The target is a YdhG-like domain-containing protein from Bacillota: MEKDIIDEYIQNQDENVQEILVNVRKIIETALPEFTISLAYGMPTYKSKRNLIHFAANKNHLGVYPTPKVIEAFSDELKEYKTSKGAVQFPYNKPIPYELIGKMAKYSYDLYTR

The starting antibody Fv, numbered sequentially along each chain, is: VH: QVQLQESGPGLVKPSETLSLTCTVSGGSEDGYYIYEGWIRQPPGKGLEWIGSIDFQLDPKYNPSLKSRVTISVDTSKNQFSLKMNSMTAADTAVYYCAREDVLEVEEGEEEEEEEESYWGQGTLVTVSS VL: QSALTQPPSVSGAPGQRVAISCTGSSANINSEIELHWYQQLPRTAPKLLIYGNNQRPSGVPDRFSGSQSGTSASLVITGLQPEDEADYFCQSYDHVDQAAVFGTGTKVTVL

Structure prediction before any mutation:
């Protein structure tokens, strides 16, 4: 009923990406025991004690920023994707690995909140 | 340490295209960048965000400038660039390139996130016949 | 579209407290949007002073603090020092325009 900043972010994206972003939101929020939301760097952001994970809709891919340590921890699972020190790209022309995104969010939470 | 330096012409004729390049050198093992971008400041006035580009190579632009601005990256040279078409006297300003990084910092037994912003020295661009 | 509004100038004597307001709209200042502050010393590039409304990067003294409430943010400097004489800019993200936006800037003068 009430829209939050992430709902507004999603509504501003191309229609063909909105369903993906809704699903990303659902999997992250299911994975995180506790969080607040914000828009940081213009990106949907999940925080608990510190920023845990960001995501962004780009023209041809979903960007996910789960932190450098999480990227390292999931390097085997991420070897088919373009990565940087703290980020990974998931092309829209391949299935989005929602379960993997959820695992990265949970790992970030476990790493930084306990 | 990350260092940024602008390069390009200091004088541009009206209606011509401004082309600036920012060279990024150095690095931080403790951090990674989120955005690289351009900001300008007319003499004696405030800061105006022009646009930025992130790791995902998806640029964002100031709505009032977007019709004439292009930001691009050359990763092989550690450079990112600004092109601005149809320059007028109102575009005279100091142009800065900047980069926003996230740093991982230890605080006791916990790791914390910190933000850092790196800016070039700025280059004055004058639009005059 | 709208720039963030700041007072053009504030002043104080050494050791005093000054506060700088930054006012916007719900599109660019609210409890869900992270706001930043930059310090620009004379003839230099801006430097990040406060990020995420109230966090200080390493090297920024704790006499600088930030807060956000409603559609406004505030930067407070306590124990004002001569080296604090500078221009100060808030910066936020306008989620309607999907663009960063700076405030109009405030000159701090140390008397």
């Amino acid at each position: 009923m009430e829209k939050d900043i992430i709902d507004e972010y999603i509504q501003n994206q191309d229609e063909n990406v909105q369903e993906i972003l809704v699903n990303v939101r659902k999997i992250i929020e299911t994975a995180l025991p506790e969080f607040t939301i914000s828009l940081a760097y213009g990106m949907p952001t999940y925080k608990s004690k510190r920023n845990l994970i960001h995501f962004a809709a780009n023209k041809n891919h979903l960007g996910v920023y789960p932190t450098p340590k999480v990227i390292e921890a999931f390097s085997d699972e991420l070897k088919e994707y373009k990565t940087s020190k703290g980020a990974v790209q998931f092309p829209y022309n391949k299935p989005i690995p929602y379960e993997l995104i959820g695992k990265m969010a949970k790992y970030s939470y476990d790493l930084y909140t306990r | 340490q990350v260092q940024l330096q602008e390069s390009g012409p200091g004088l541009v004729k009206p209606s011509e295209t401004l082309s600036l390049t920012c060279t990024v050198s150095g690095g931080s093992e403790d951090g990674y960048y989120i955005y690289e971008g351009w900001i300008r400041q007319p003499p004696g006035k405030g800061l105006e965000w022009i646009g930025s580009i992130d790791f995902q190579l998806d640029p964002k632009y100031n709505p009032s400038l977007k019709s004439r601005v292009t930001i691009s990256v050359d990763t092989s040279k550690n450079q990112f660039s600004l092109k601005m078409n149809s320059m007028t006297a109102a575009d005279t300003a100091v142009y800065y390139c900047a980069r926003e990084d996230v740093l991982e910092v230890e605080e006791g037994e916990e790791e914390e996130e910190e933000e850092e912003s790196y800016w070039g020295q700025g280059t004055l661009v004058t639009v005059s016949s | 579209q709208s720039a963030l509004t700041q007072p053009p100038s504030v002043s104080g004597a050494p050791g005093q407290r000054v506060a700088i307001s930054c006012t916007g709209s719900s599109a660019n200042i609210n409890s869900e949007i992270e706001l930043h502050w930059y310090q620009q010393l004379p003839r230099t590039a801006p430097k990040l002073l406060i990020y995420g409304n109230n966090q200080r990067p390493s090297g920024v003294p704790d006499r600088f603090s930030g807060s956000q409430s409603g559609t406004s943010a505030s930067l407070v400097i306590t124990g004002l020092q001569p080296e604090d004489e500078a221009d100060y800019f808030c910066q936020s993200y306008d989620h309607v325009d999907q663009a960063a936006v700076f405030g109009t800037g405030t000159k701090v003068t140390v008397l």

All structures and binding effects here are predicted by computation, and none has been measured.

The first design combines heavy F55Q with light E32G. Heavy Phe55 rests against target Thr83, Ser84, Ala87 and Gln89, while light Glu32 contacts target Ile5 and the Leu39 backbone. The pair probably leaves the binder holding the target about as tightly, by prediction, so the start remains the running best. Heavy Gln55 hydrogen-bonds to target Ser84, and light Gly32 keeps the backbone link. New polar contacts may offset the lost packing.

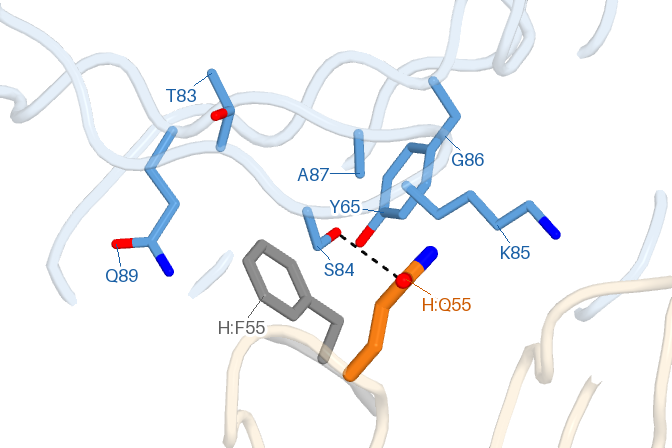
Heavy F55Q, with the old side chain gray and the new one orange, beside target residues in blue, including Ser84, Ala87 and Gln89. Only one of the repeated predictions is pictured each time, with dashes for its possible hydrogen bonds; a bond that most other predictions lack is treated as absent in the text.

Heavy F55L comes with light Y93N, replacing the same phenylalanine and a tyrosine that lies against target Leu39 and Gly42. Together they make predicted binding much weaker. The leucine shifts to target Tyr65, and the asparagine only grazes target Gly42. Losing aromatic packing at either site could be responsible.

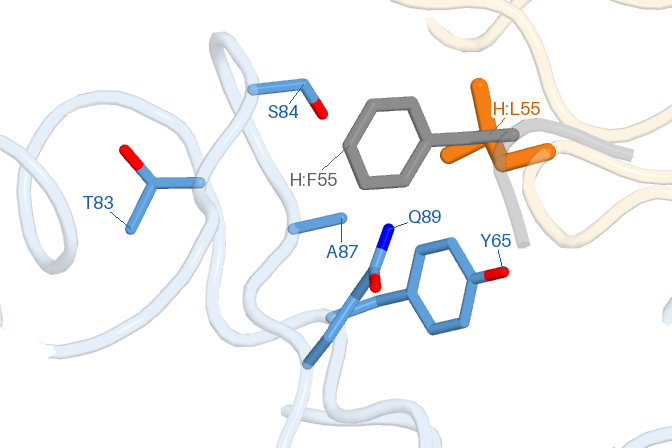
Heavy F55L near target Tyr65, Ser84, Ala87 and Gln89.

Next are heavy G31Y+E113W and light E34Y. The heavy Gly31 backbone bonds to target Lys85, heavy Glu113 forms a salt bridge with target Arg50 and hydrogen bonds with Asn51, and light Glu34 engages target Ser38, Leu39 and Ala40. The binder bearing these replacements is predicted to fall far short of the running best. Light Tyr34 finds target Tyr41 and Asn51, but both new heavy-chain rings scarcely reach the target. Bulk seems a poor substitute for the lost polar bonds.

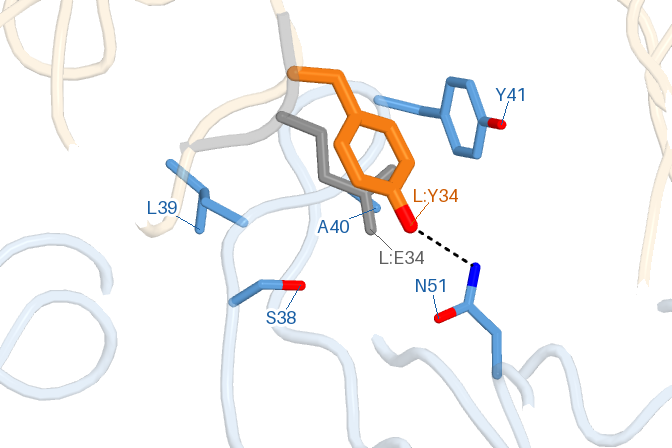
Light E34Y beside target Ser38 through Tyr41 and Asn51.

Heavy E111W is tried with light E32T+H95D. Heavy Glu111 pairs with target Lys69, light Glu32 meets target Ile5 and Leu39, and light His95 touches target Ile5 and hydrogen-bonds to Glu8. In the model, the combination renders the binder far less potent at binding. The tryptophan keeps its packing but cannot form the salt bridge, while the threonine preserves the backbone link. Light Asp95 sits close to target Glu8, so repulsion between negative charges plausibly contributes.

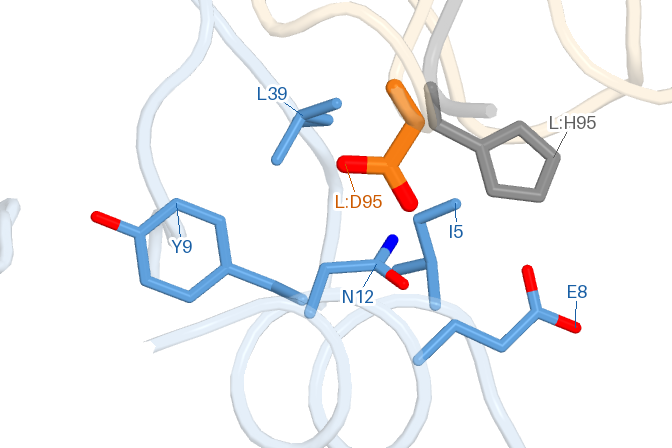
Light H95D among target Ile5, Glu8, Asn12 and Leu39.

Heavy S28D and light A100W replace a serine whose backbone bonds to target Lys85 and an alanine with no lasting contact. The prediction is that they leave the binder holding the target more tightly, and both enter the running best. Heavy Asp28 hardly reaches target Lys85, whereas light Trp100 settles against target Tyr41. The added aromatic packing is the likelier cause, though neither replacement is tested alone.

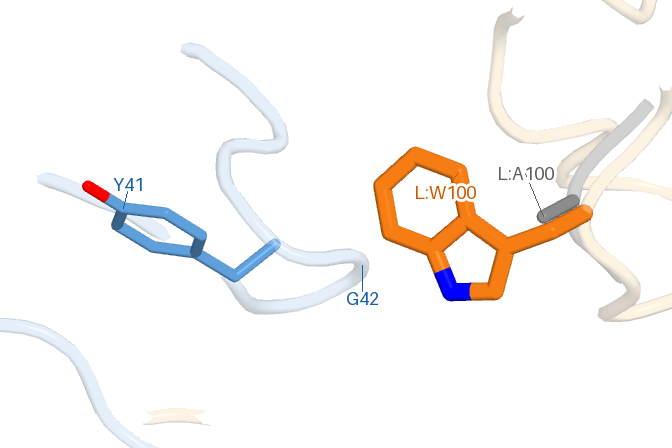
Light A100W beside target Tyr41 and Gly42.

The next design pairs heavy E111L with light S31P. The glutamate forms the salt bridge to target Lys69, and the serine has no regular partner on the target. These replacements make little difference to computed binding and are not kept. Heavy Leu111 lies against target Lys69 and Tyr112, while the proline stays out of contact. New contacts with target Tyr112, including a hydrogen bond from heavy Glu104, may compensate for the bridge.

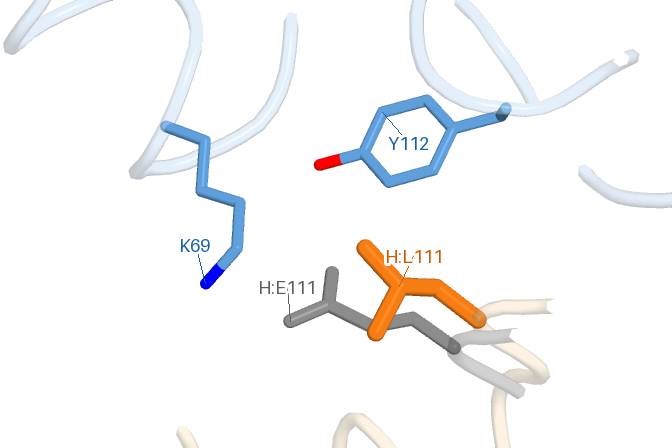
Heavy E111L with target Lys69 and Tyr112.

Heavy D28E and light I33R change an aspartate that grazes target Lys85 and an isoleucine resting on target Ile5. The binder bearing them is expected to underperform the running best by a wide margin. Light Arg33 gains a salt bridge to target Glu8, but the first heavy-chain loop loses backbone bonds to target Lys85, and heavy Ile34 leaves target Tyr41. That rearrangement may cost more than the bridge returns.

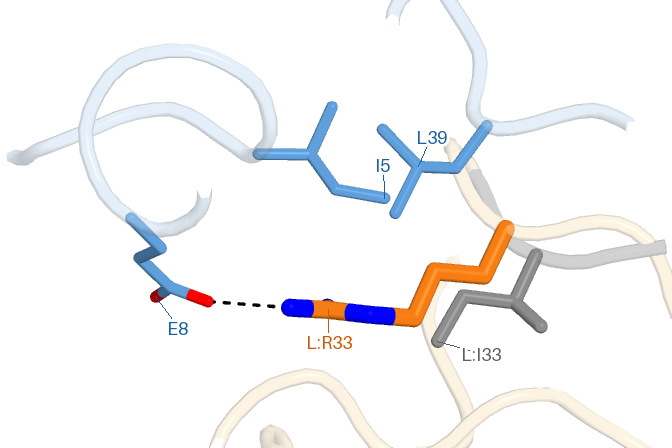
Light I33R near target Ile5, Glu8 and Leu39.

Heavy F55Q returns, now with light E32N. In the running best, the phenylalanine touches only target Ser84, and the glutamate contacts target Ile5 and Leu39. The pair renders the binder more potent in predicted binding and is carried forward. Heavy Gln55 hydrogen-bonds to target Ser84 and meets Ala87, while light Asn32 adds a bond to the target Ile37 backbone. Both amides appear to suit these polar partners, but their shares of the gain cannot be separated.

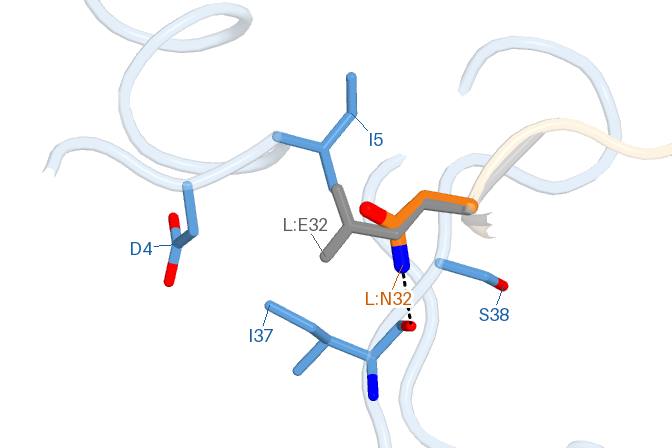
Light E32N beside target Asp4, Ile5, Ile37 and Ser38.

Heavy E100F accompanies light Y93S. The glutamate lies against target Tyr41, and the tyrosine covers target Leu39 and Gly42. As modelled, the replacements leave the binder attached far less tightly. Neither new side chain holds a contact, and heavy Glu115 loses its hydrogen bond to target Tyr41. As with light Y93N, a small polar residue probably cannot fill the ring's space, although heavy E100F may also hurt.

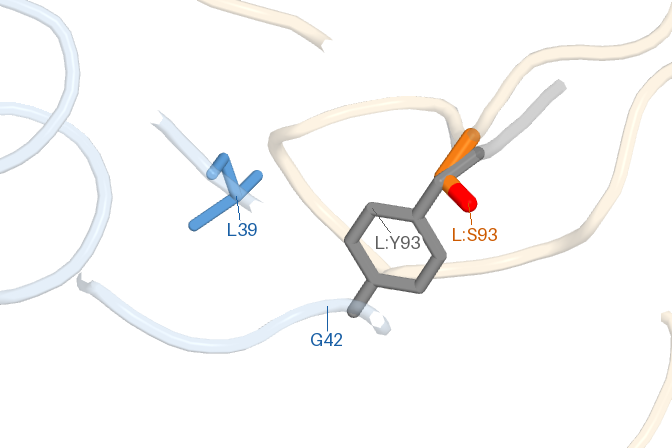
Light Y93S with target Leu39 and Gly42.

Another design joins heavy V102S to light N32G+H95V. Heavy Val102 touches target Tyr41, light Asn32 bonds to the target backbone at Ile37 and Leu39, and light His95 contacts target Ile5, Glu8, Asn12 and Leu39. The replacements make predicted binding stronger, and all three are kept. The serine and glycine give up contacts, but light Val95 nestles against target Glu8, Tyr9 and Leu39, and light Glu34 regains its backbone bond to that leucine. A better nonpolar fit and restored backbone pairing may explain the gain.

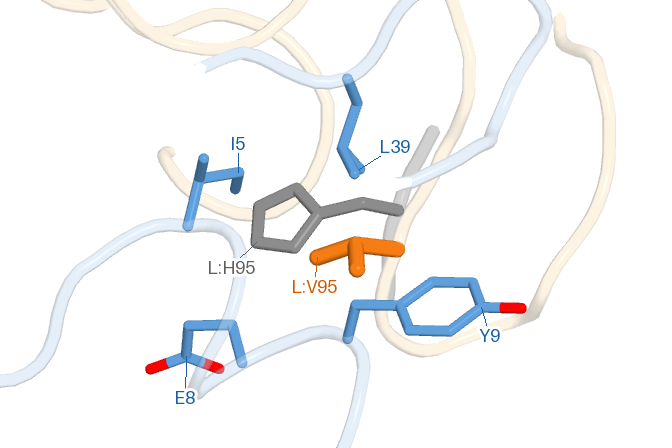
Light H95V among target Ile5, Glu8, Tyr9 and Leu39.

Heavy E115K and light Y93G replace a glutamate against target Tyr41 and the tyrosine over target Leu39 and Gly42. The resulting binder is predicted to trail far behind the running best. The lysine only skims target Tyr41 and Asn51, and the glycine makes no stable contact. Removing the ring again looks costly, though the charge reversal could matter too.

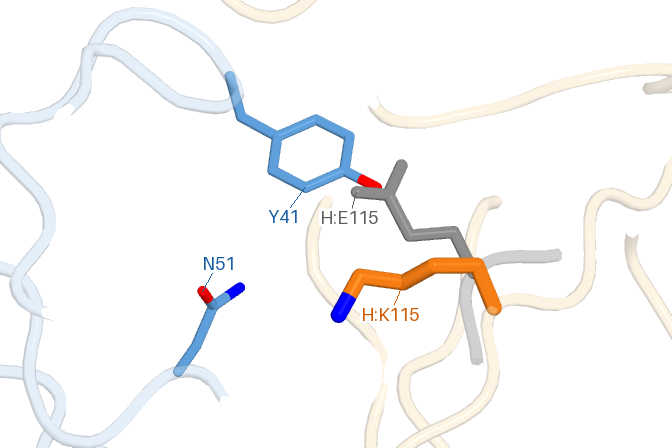
Heavy E115K near target Tyr41 and Asn51.

Heavy E113Q+E115F comes with light V95N. Heavy Glu113 holds target Arg50 and Asn51, heavy Glu115 meets target Tyr41, and light Val95 contacts target Glu8, Tyr9 and Leu39. This set is computed to render the binder much less potent at binding. The glutamine retains only packing against target Arg50, the phenylalanine stays on target Tyr41, and the asparagine brings a polar group beside target Tyr9 and Leu39. Lost heavy-chain polar bonds or the cost of burying that amide could be responsible.

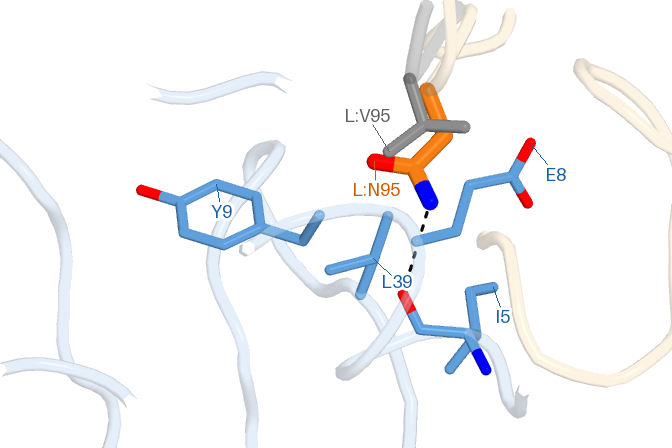
Light V95N beside target Ile5, Glu8, Tyr9 and Leu39.

Heavy E113Q is then paired with light Y93W, altering the glutamate at target Arg50 and Asn51 and the tyrosine at target Leu39 and Gly42. They leave predicted binding about as tight and are not adopted. This time the glutamine preserves the hydrogen bonds to target Asn51, and the tryptophan still covers target Gly42. Unless opposing effects cancel, this suggests that the salt bridge is dispensable when those bonds survive, and that another aromatic ring can serve at light position 93.

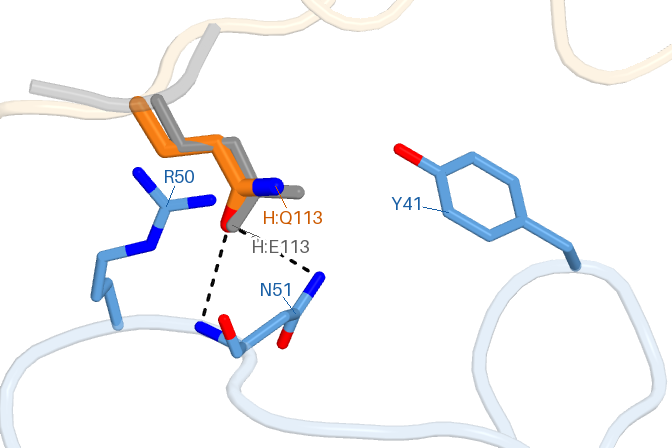
Heavy E113Q with target Tyr41, Arg50 and Asn51.

Light N30H+I33T changes two neighbors of target Ile5, an asparagine that brushes it and an isoleucine seated against it. The pair makes expected binding essentially no different, so the running best stands. The histidine now rests on target Ile5 while the threonine lets go, so one contact seems to replace the other.

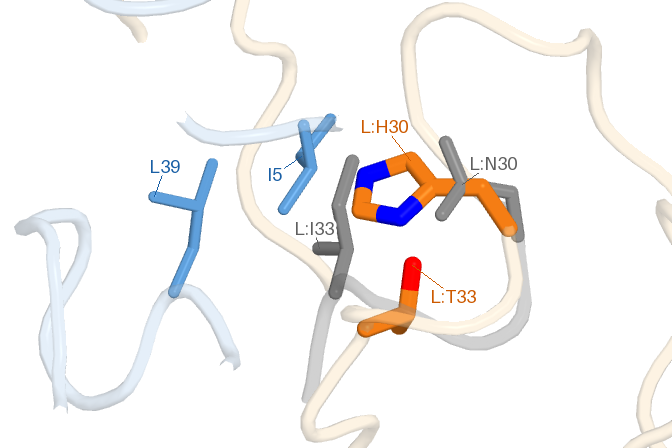
Light N30H+I33T near target Ile5 and Leu39.

Heavy E100V and light Q98L replace the glutamate against target Tyr41 and a glutamine bonded to the target Asn12 backbone. The binder bearing them is predicted to perform like the running best, and neither is retained. The leucine touches target Asn12 without the bond, and the valine hardly reaches target Tyr41. Heavy Tyr33 gains packing with target Tyr41, Met43 and Tyr65, perhaps balancing the losses.

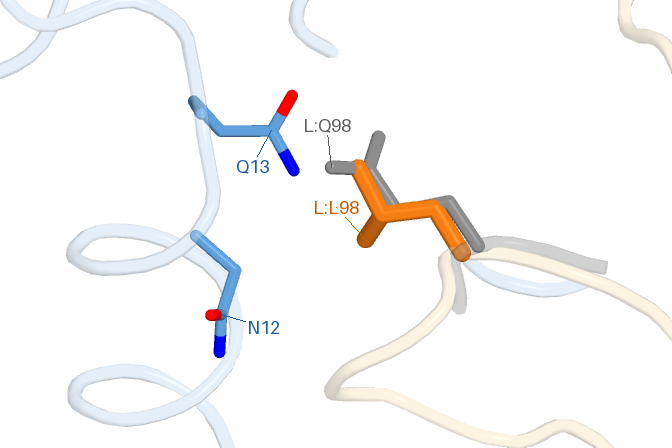
Light Q98L beside target Asn12 and Gln13.

The best design overall carries heavy S28D+F55Q+V102S and light E32G+H95V+A100W. It is predicted to bind far better than the start, with a confidently modelled interface: VH: QVQLQESGPGLVKPSETLSLTCTVSGGDEDGYYIYEGWIRQPPGKGLEWIGSIDQQLDPKYNPSLKSRVTISVDTSKNQFSLKMNSMTAADTAVYYCAREDSLEVEEGEEEEEEEESYWGQGTLVTVSS VL: QSALTQPPSVSGAPGQRVAISCTGSSANINSGIELHWYQQLPRTAPKLLIYGNNQRPSGVPDRFSGSQSGTSASLVITGLQPEDEADYFCQSYDVVDQAWVFGTGTKVTVL

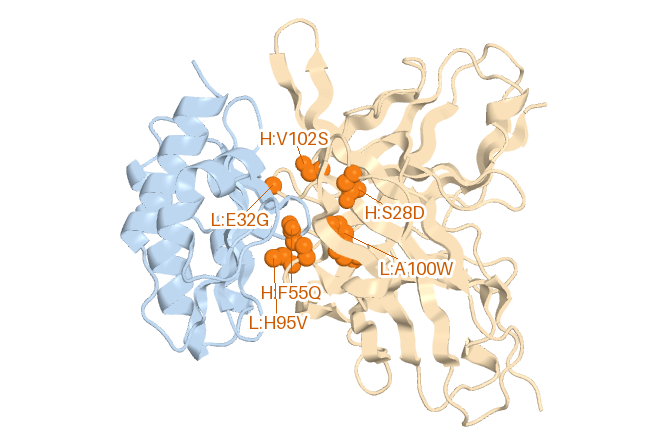
The final complex, with the target pale blue, the binder pale orange and side chains that differ from the start as orange spheres.

The predictions favor a binder that covers target Leu39, Tyr41 and Gly42 with aromatic side chains at light positions 93 and 100, and places a compact nonpolar residue such as valine at light 95. Heavy Ile34, Tyr35, Glu100 and Glu115 also surround target Tyr41. Backbone bonds link light Gly32 and Glu34 to target Leu39, and heavy Gly31 to target Lys85. Elsewhere the favored designs are polar: heavy Gln55 bonds to target Ser84, heavy Gln56 to target Asn58, His61 and Tyr65, and glutamate or glutamine at heavy 113 to target Asn51. Heavy-chain glutamates meet target Arg50 and Lys69, though individual salt bridges appear replaceable.

The predictions argue against small residues at light 93, a negative charge at light 95 beside target Glu8, and bulky replacements that disrupt existing hydrogen bonds. Because every design changes several residues, these preferences remain inferences, with the most consistent support for keeping a ring at light 93.